# Designing an antibody against acyl carrier protein

Our target is the acyl carrier protein of Synechococcus sp.: MSQEILEKVRSIVAEQLSVDAAEVKPESNFQNDLGADSLDTVELVMALEEAFDIEIPDEAAEGIATVGDAVSYIQEKKG

Our starting antibody Fv, with heavy chain (HC) and light chain (LC) each numbered sequentially: VH: EVQLVESGGGLVKPGGSLKLSCTASGFTFSDYSMSWVRQTPEKRLEWVAFIKFDDSVKYYPDTVKGRFTISRDNAENTLYLQMSSLKSEDTAIYYCARNLLRLPRYWGLGTTLTVSS VL: DIQMTQSPSSLSASLGGRVTITCKASQDIGRRVAWYQHKPGKGPRLLIHYASRLQPGIPSRFSGSGSGRDYSFSISNLEPEDVATYYCLQYNSGLSFGAGTKLELK

Every structure and every shift in binding here is a prediction, not a measurement.

## 1. HC D31S and HC L101H

Here's what HC D31S and HC L101H do to this binder: they raise its predicted affinity, and this variant becomes the incumbent, our best so far.

The starting design has no reliable docking position; now we have one. In CDR-H1, Ser31 rests on target Pro57, pairs its backbone with those of Asp58 and Glu59, and hydrogen-bonds to Glu59. In CDR-H3, His101 touches target Val42 and makes a backbone hydrogen bond to Asp58. Removing a negative charge near these acids plausibly helps, but we can't divide the credit.

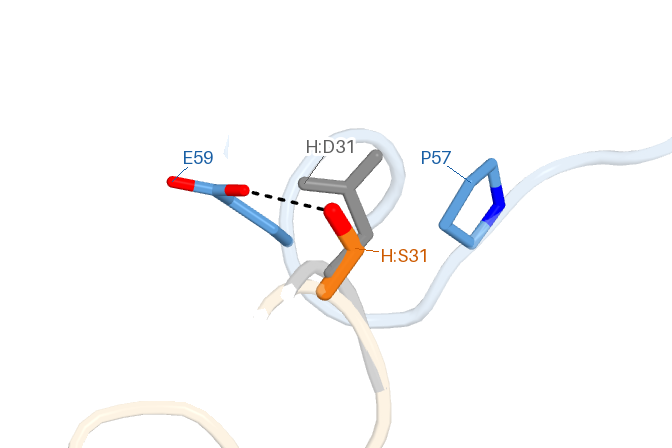
HC D31S beside target Pro57 and Glu59, with the old side chain gray, the new one orange and the target's residues blue. Only one of the repeated predictions is pictured each time, with dashes for its possible hydrogen bonds; the text follows the consensus of the predictions, so the two can differ.

## 2. HC S30I and LC R53L

Upon HC S30I and LC R53L, the complex is predicted to form less readily.

HC Ser30 only grazes target Glu59, while LC Arg53, in CDR-L2, hydrogen-bonds to target Gln16. With both made hydrophobic, the binder no longer docks convincingly. Either change could be responsible.

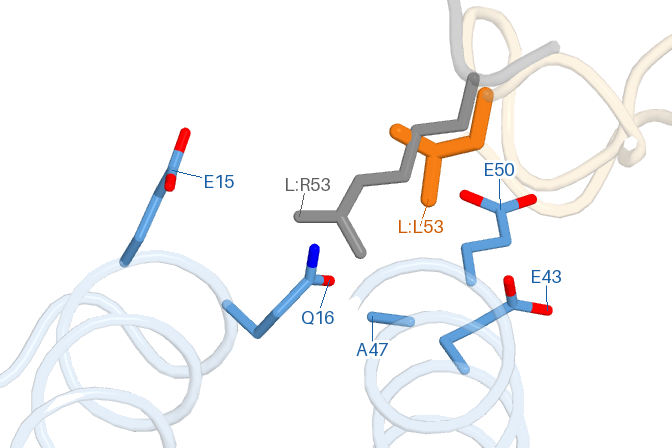
LC R53L with target Glu15, Gln16, Glu43, Ala47 and Glu50.

## 3. HC F53I and HC R105F

With HC F53I and HC R105F, modelled binding comes out weaker than for the incumbent.

Phe53, in CDR-H2, lies against target Asp58, Glu59 and Glu62, and Arg105, in CDR-H3, forms a salt bridge with target Glu49. We give up a broad ring and a complementary charge together, and the binder's placement becomes uncertain.

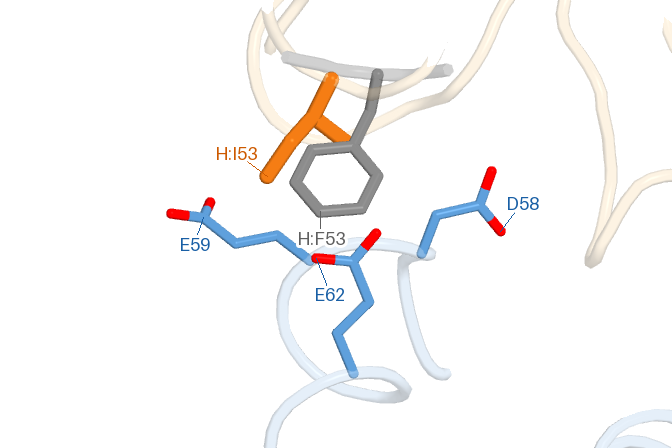
HC F53I with target Asp58, Glu59 and Glu62.

## 4. HC Y32A and LC S93N

What do HC Y32A and LC S93N do? They lower the predicted affinity.

HC Tyr32 hydrogen-bonds to target Glu55 and leans on Pro57; alanine does neither. Its neighbors lose contacts with target Pro57 and Asp58, and CDR-H3 shifts its contacts. LC position 93 has no lasting contact either way, so I suspect the tyrosine, though it isn't tested alone.

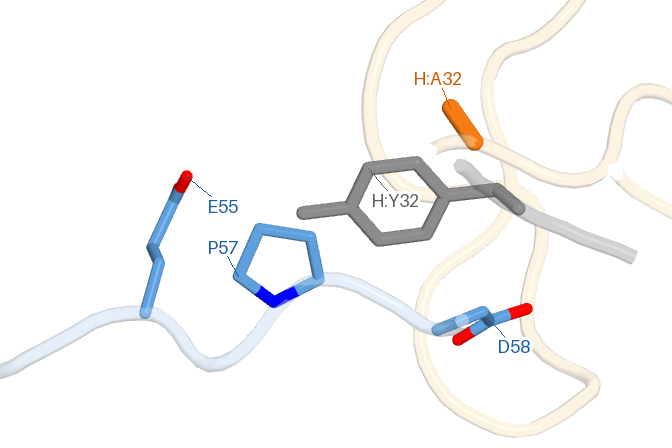
HC Y32A with target Glu55, Pro57 and Asp58.

## 5. LC Y50H

Upon LC Y50H, the modelled complex forms about as readily as before.

Tyr50, in CDR-L2, sits against target Glu43. Histidine keeps that contact and adds a hydrogen bond, and LC Arg32 now touches Glu43 too. Extra contacts needn't mean a better design, and the incumbent stays.

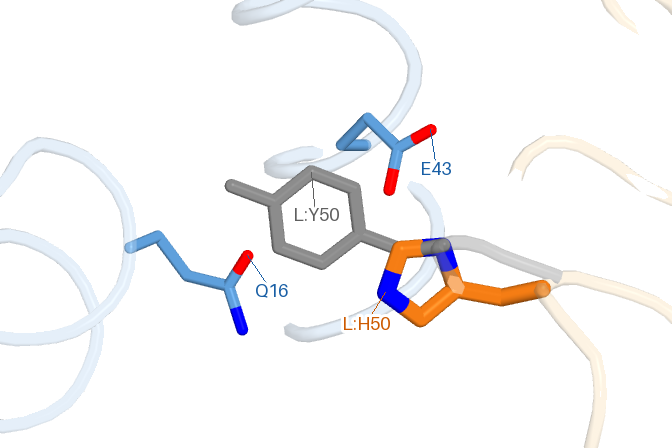
LC Y50H with target Gln16 and Glu43.

## 6. LC R53L

With LC R53L alone, predicted binding is weaker than the incumbent's.

The hydrogen bond to target Gln16 goes, and leucine merely brushes Glu43. LC Tyr91 stops packing against that glutamate, although HC Tyr32 gains contact with target Glu55. So this half of variant 2 is costly by itself, probably because leucine offers neither charge nor hydrogen bonds to a polar, acidic surface.

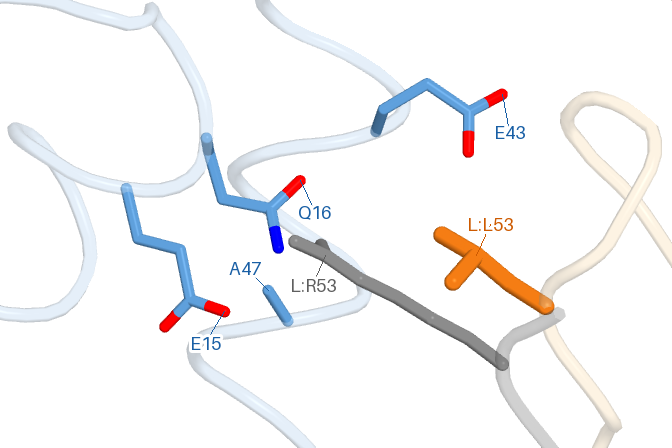
LC R53L with target Glu15, Gln16, Glu43 and Ala47.

## 7. HC L100F

Here's what HC L100F does: it leaves predicted affinity about the same, so we keep leucine.

Leu100, in CDR-H3, covers a hydrophobic patch on a target helix, Val42, Val45 and Met46, and reaches Asp58. Phenylalanine covers the same patch and trades Asp58 for Ala61. Either nonpolar side chain seems to serve.

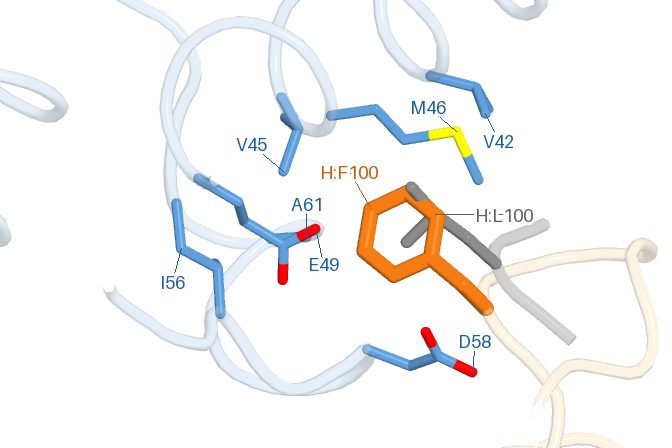
HC L100F with target Val42, Val45, Met46, Asp58 and Ala61.

## 8. LC Q55R

Upon LC Q55R, the complex is expected to form more readily, giving us a new incumbent.

Gln55, in CDR-L2, hardly reaches target Met46. Arginine, longer and positively charged, makes a salt bridge with target Glu50. Notice the neighbors: LC His49 gains a hydrogen bond to that glutamate, and LC Pro56 settles against it. The gain likely comes from this whole cluster.

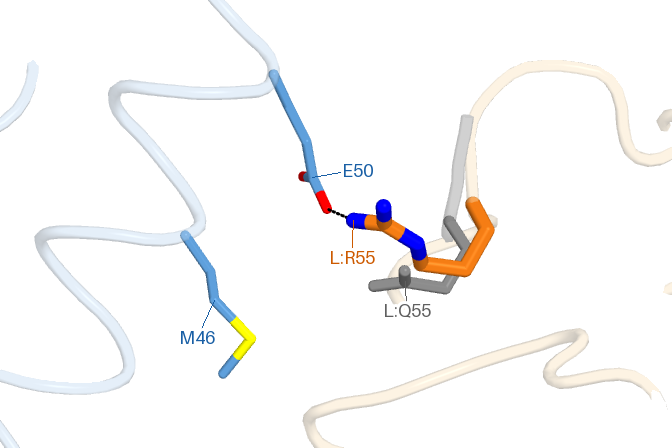
LC Q55R with target Met46 and Glu50.

## 9. HC S33H

With HC S33H, computed binding comes out stronger than for the incumbent, so we carry it forward.

Ser33, in CDR-H1, hydrogen-bonds to target Asp58 through both backbone and side chain. Histidine keeps the backbone bond and lays its ring against the aspartate. That broader contact apparently outweighs losing the side-chain bond, and HC Ser31's contact with target Pro57.

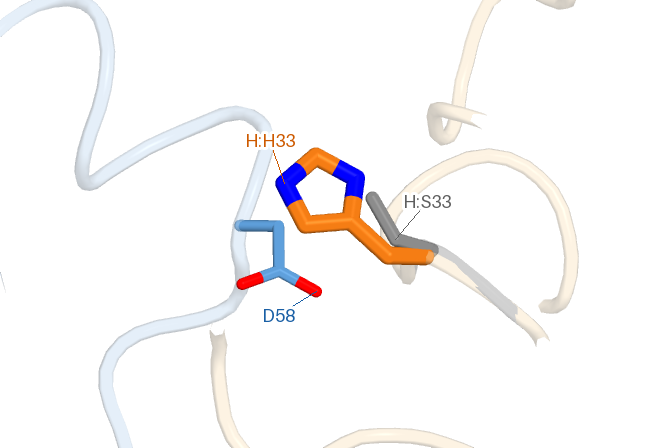
HC S33H with target Asp58.

## 10. LC Y91F

Here's what LC Y91F does to the binder: it lowers predicted affinity sharply.

Tyr91, in CDR-L3, presses against target Glu43 and hydrogen-bonds to it. Phenylalanine lacks only the hydroxyl, yet loses both interactions and just skims target Leu39. The hydroxyl seems to be what holds the ring against the carboxylate.

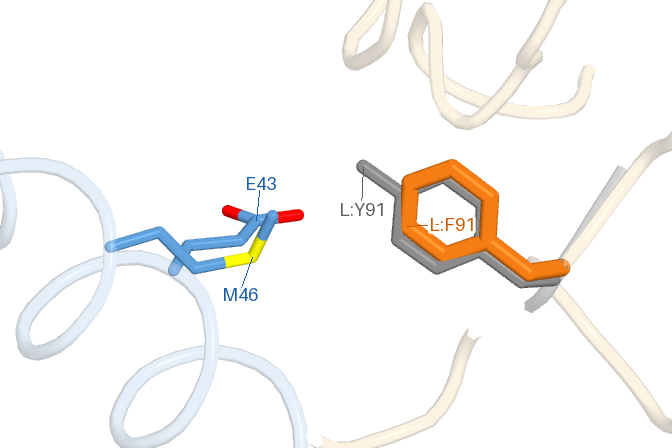
LC Y91F with target Glu43 and Met46.

## 11. HC L100F and LC Y91F

Upon HC L100F and LC Y91F together, the modelled complex forms far less readily.

HC Phe100 touches target Met46, as leucine does, but LC Phe91 has no stable contact. LC Arg32 picks up a salt bridge to target Glu43, while HC His101, HC Arg102 and LC Arg55 lose their holds on target Glu49, Val42 and Glu50, respectively. Given variants 7 and 10, the missing hydroxyl is the likely cause.

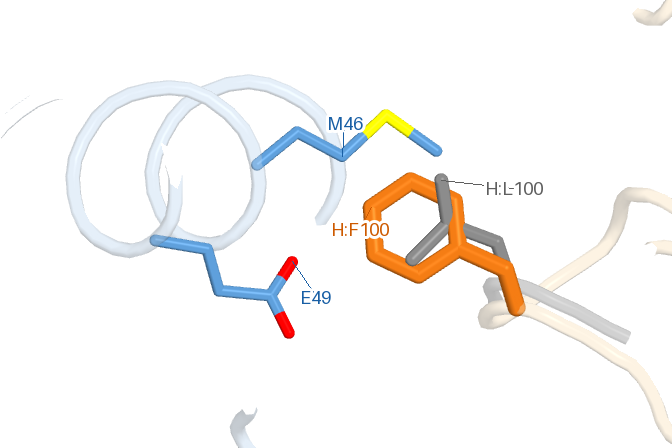
HC L100F with target Met46 and Glu49.

## 12. HC R98N

With HC R98N, predicted binding falls below the incumbent's.

Arg98, at the base of CDR-H3, forms a salt bridge with Glu55 in a target loop. Asparagine is short and neutral, and makes no lasting contact. HC Arg105 takes over the bridge, but that apparently doesn't make up the loss.

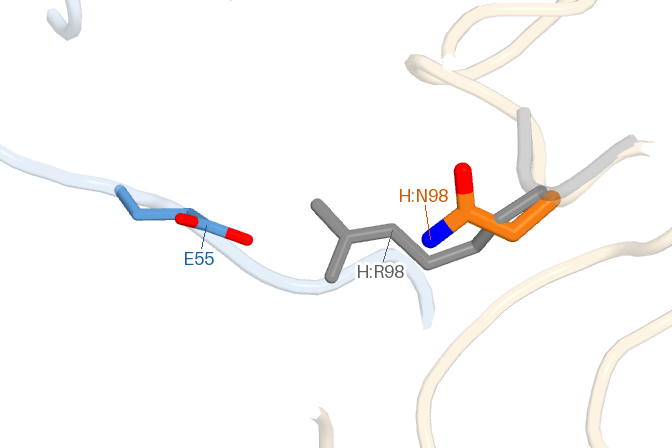
HC R98N with target Glu55.

## 13. HC S31A

What does HC S31A do? It keeps predicted affinity roughly unchanged, and serine stays.

Alanine gives up the side-chain hydrogen bond to target Glu59 but preserves the backbone pairing with Asp58 and Glu59. Compare LC Tyr91: this hydroxyl looks dispensable, and a small residue with a well-placed backbone seems enough.

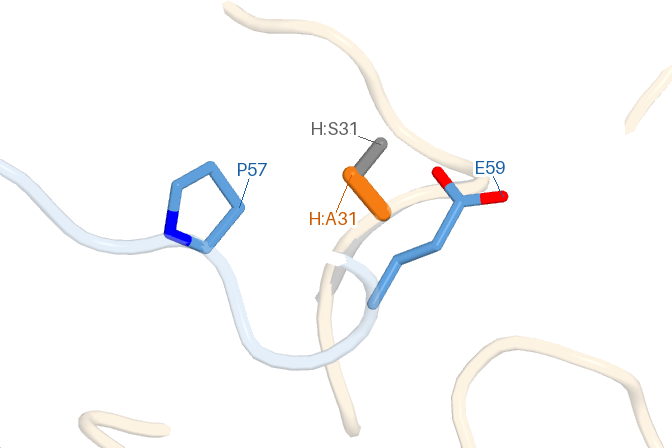
HC S31A with target Pro57 and Glu59.

## 14. HC F53W and LC Y50N

Upon HC F53W and LC Y50N, the complex is predicted to form more readily, and both changes join the incumbent.

HC Trp53 keeps phenylalanine's contacts with target Asp58, Glu59 and Glu62, and adds a hydrogen bond to Glu62, which its ring NH makes possible. LC Asn50 touches target Glu43, as tyrosine does. Meanwhile, LC Arg53 leaves target Gln16 to rest on Ala47 and form a salt bridge with Glu50. Either change, or both, could explain the gain.

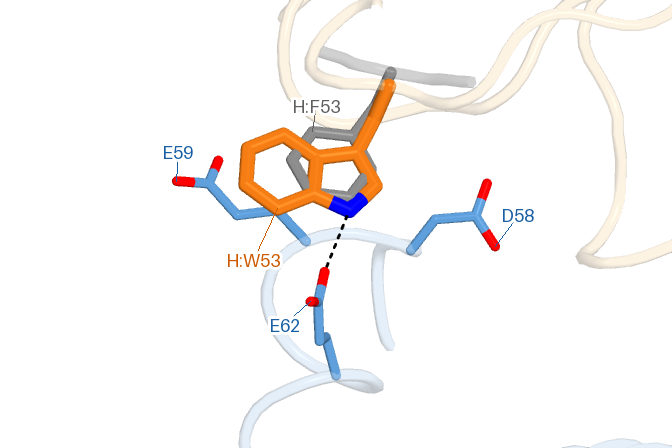
HC F53W with target Asp58, Glu59 and Glu62.

## 15. HC Y32R and LC R32W

With HC Y32R and LC R32W, modelled binding comes out weaker than for the incumbent.

HC Arg32 replaces tyrosine's hydrogen bond to target Glu55 with a salt bridge and still touches Pro57, but HC Arg98 loses its own bridge to Glu55. The arginines may be competing. In CDR-L1, Trp32 lies on target Leu39, Asp40 and Glu43 but forfeits arginine's salt bridge to Asp40. HC Ser31's bond to target Glu59 and LC Arg53's contact with Ala47 also go. We can't single out one cause.

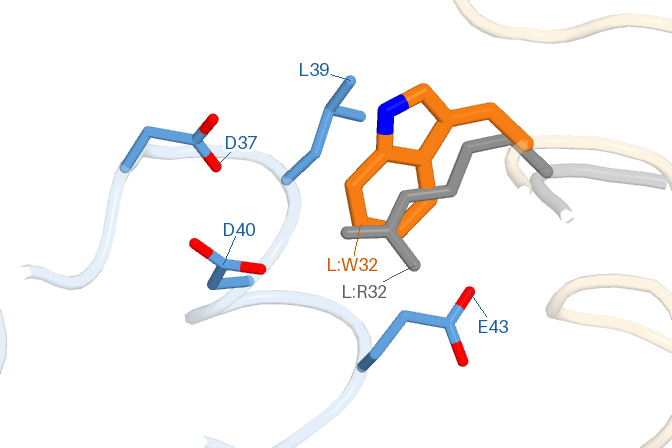
LC R32W with target Asp37, Leu39, Asp40 and Glu43.

## 16. LC R53Y

Here's what LC R53Y does: it reduces the predicted affinity.

Tyrosine still touches target Glu50, but a neutral hydrogen bond replaces the salt bridge, and the Ala47 contact disappears. Leucine and tyrosine have now both fallen short of arginine, which suggests this position benefits from a long, positive side chain.

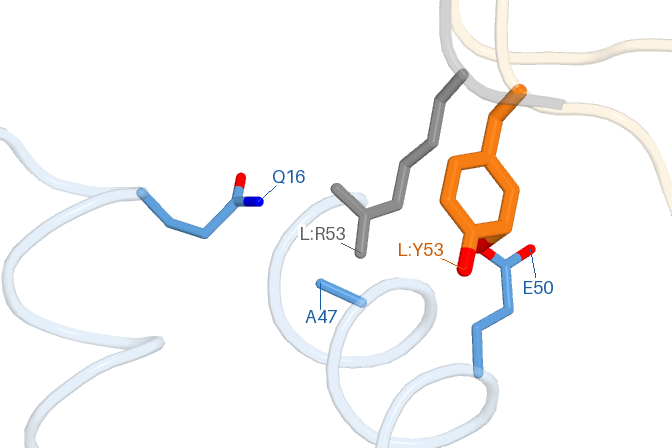
LC R53Y with target Gln16, Ala47 and Glu50.

## 17. HC N99H and HC H101R

Upon HC N99H and HC H101R, the computed complex forms much less readily.

Position 99 only grazes target Asp58, before and after. His101 sits on target Val45, Met46 and Glu49 and hydrogen-bonds to Glu49 and Asp58. Arginine makes salt bridges with both acids, bonds to the Ile56 backbone, and trades Val45 for Val42 and Ala61. That looks attractive, so the contacts don't explain the drop. Strain in CDR-H3 from either change is only a guess.

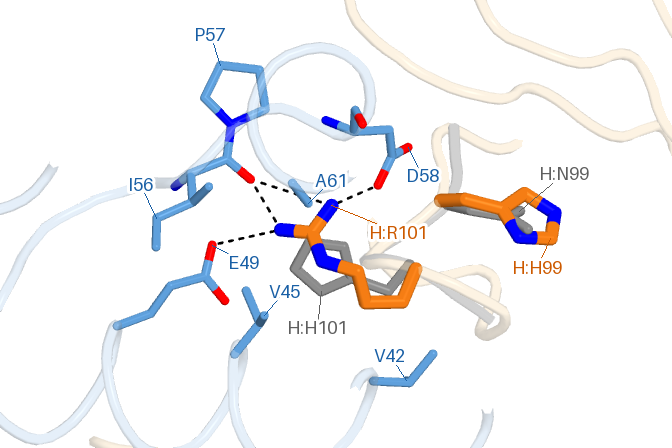
HC N99H and HC H101R with target Val42, Val45, Glu49, Ile56, Asp58 and Ala61.

## 18. HC S31R and HC W53K

With HC S31R and HC W53K, predicted binding comes out far weaker than for the incumbent.

Ser31 and Trp53 both meet target Asp58 and Glu59, and Trp53 also holds Glu62. Positive charges might seem ideal here, yet no dependable docking position remains. Arginine may crowd the backbone pairing, or lysine may fail to replace the broad ring.

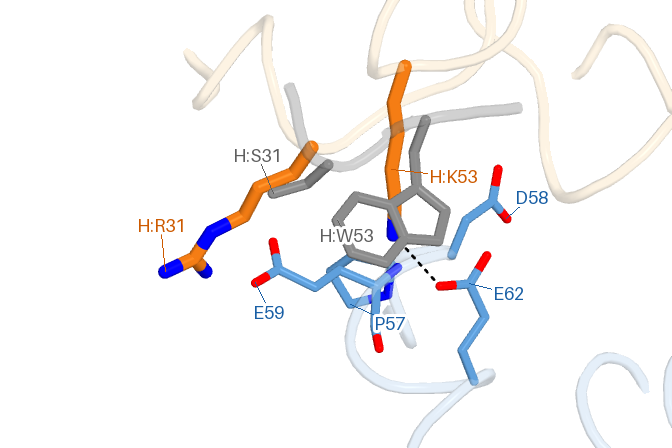
HC S31R and HC W53K with target Pro57, Asp58, Glu59 and Glu62.

## What this target wants

Our best design is variant 14, carrying HC D31S, S33H, F53W and L101H with LC Y50N and Q55R. It docks confidently and is predicted to bind far better than the start.

Here is its sequence: VH: EVQLVESGGGLVKPGGSLKLSCTASGFTFSSYHMSWVRQTPEKRLEWVAFIKWDDSVKYYPDTVKGRFTISRDNAENTLYLQMSSLKSEDTAIYYCARNLHRLPRYWGLGTTLTVSS VL: DIQMTQSPSSLSASLGGRVTITCKASQDIGRRVAWYQHKPGKGPRLLIHNASRLRPGIPSRFSGSGSGRDYSFSISNLEPEDVATYYCLQYNSGLSFGAGTKLELK

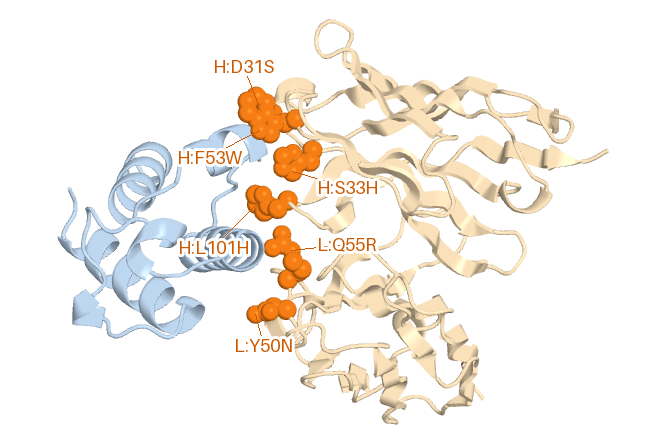
The whole final complex, with the target pale blue, the binder pale orange and side chains that differ from the start as orange spheres.

So what do the predictions favor? We have a hydrophobic patch surrounded by acids. Over the patch, they favor leucine or phenylalanine at HC 100, on target Met46. Beside it, our best design has HC His101 spanning the patch and target Glu49 and Asp58, and HC Arg102 lying on target Leu39 and Val42.

Around the edge, they favor arginines with an acid to pair with: HC Arg98 with target Glu55, and LC Arg53 and Arg55 with target Glu50. LC Arg32 with target Asp40 and HC Lys52 with target Glu62 follow the same pattern, though neither is tested alone.

They also favor rings that can hydrogen-bond, most clearly LC Tyr91 on target Glu43. Along the target's stretch from Glu55 to Glu62, the preferred arrangement is a small, neutral residue at HC 31, followed by Tyr32 and His33, with Trp53 alongside. LC 50 appears more tolerant.

Finally, the predictions argue against removing the LC Tyr91 hydroxyl, neutralizing HC Arg98 or LC Arg53, and adding positive charge indiscriminately. Even on this acidic surface, a new charge appears to help only where it fits and leaves the existing contacts intact.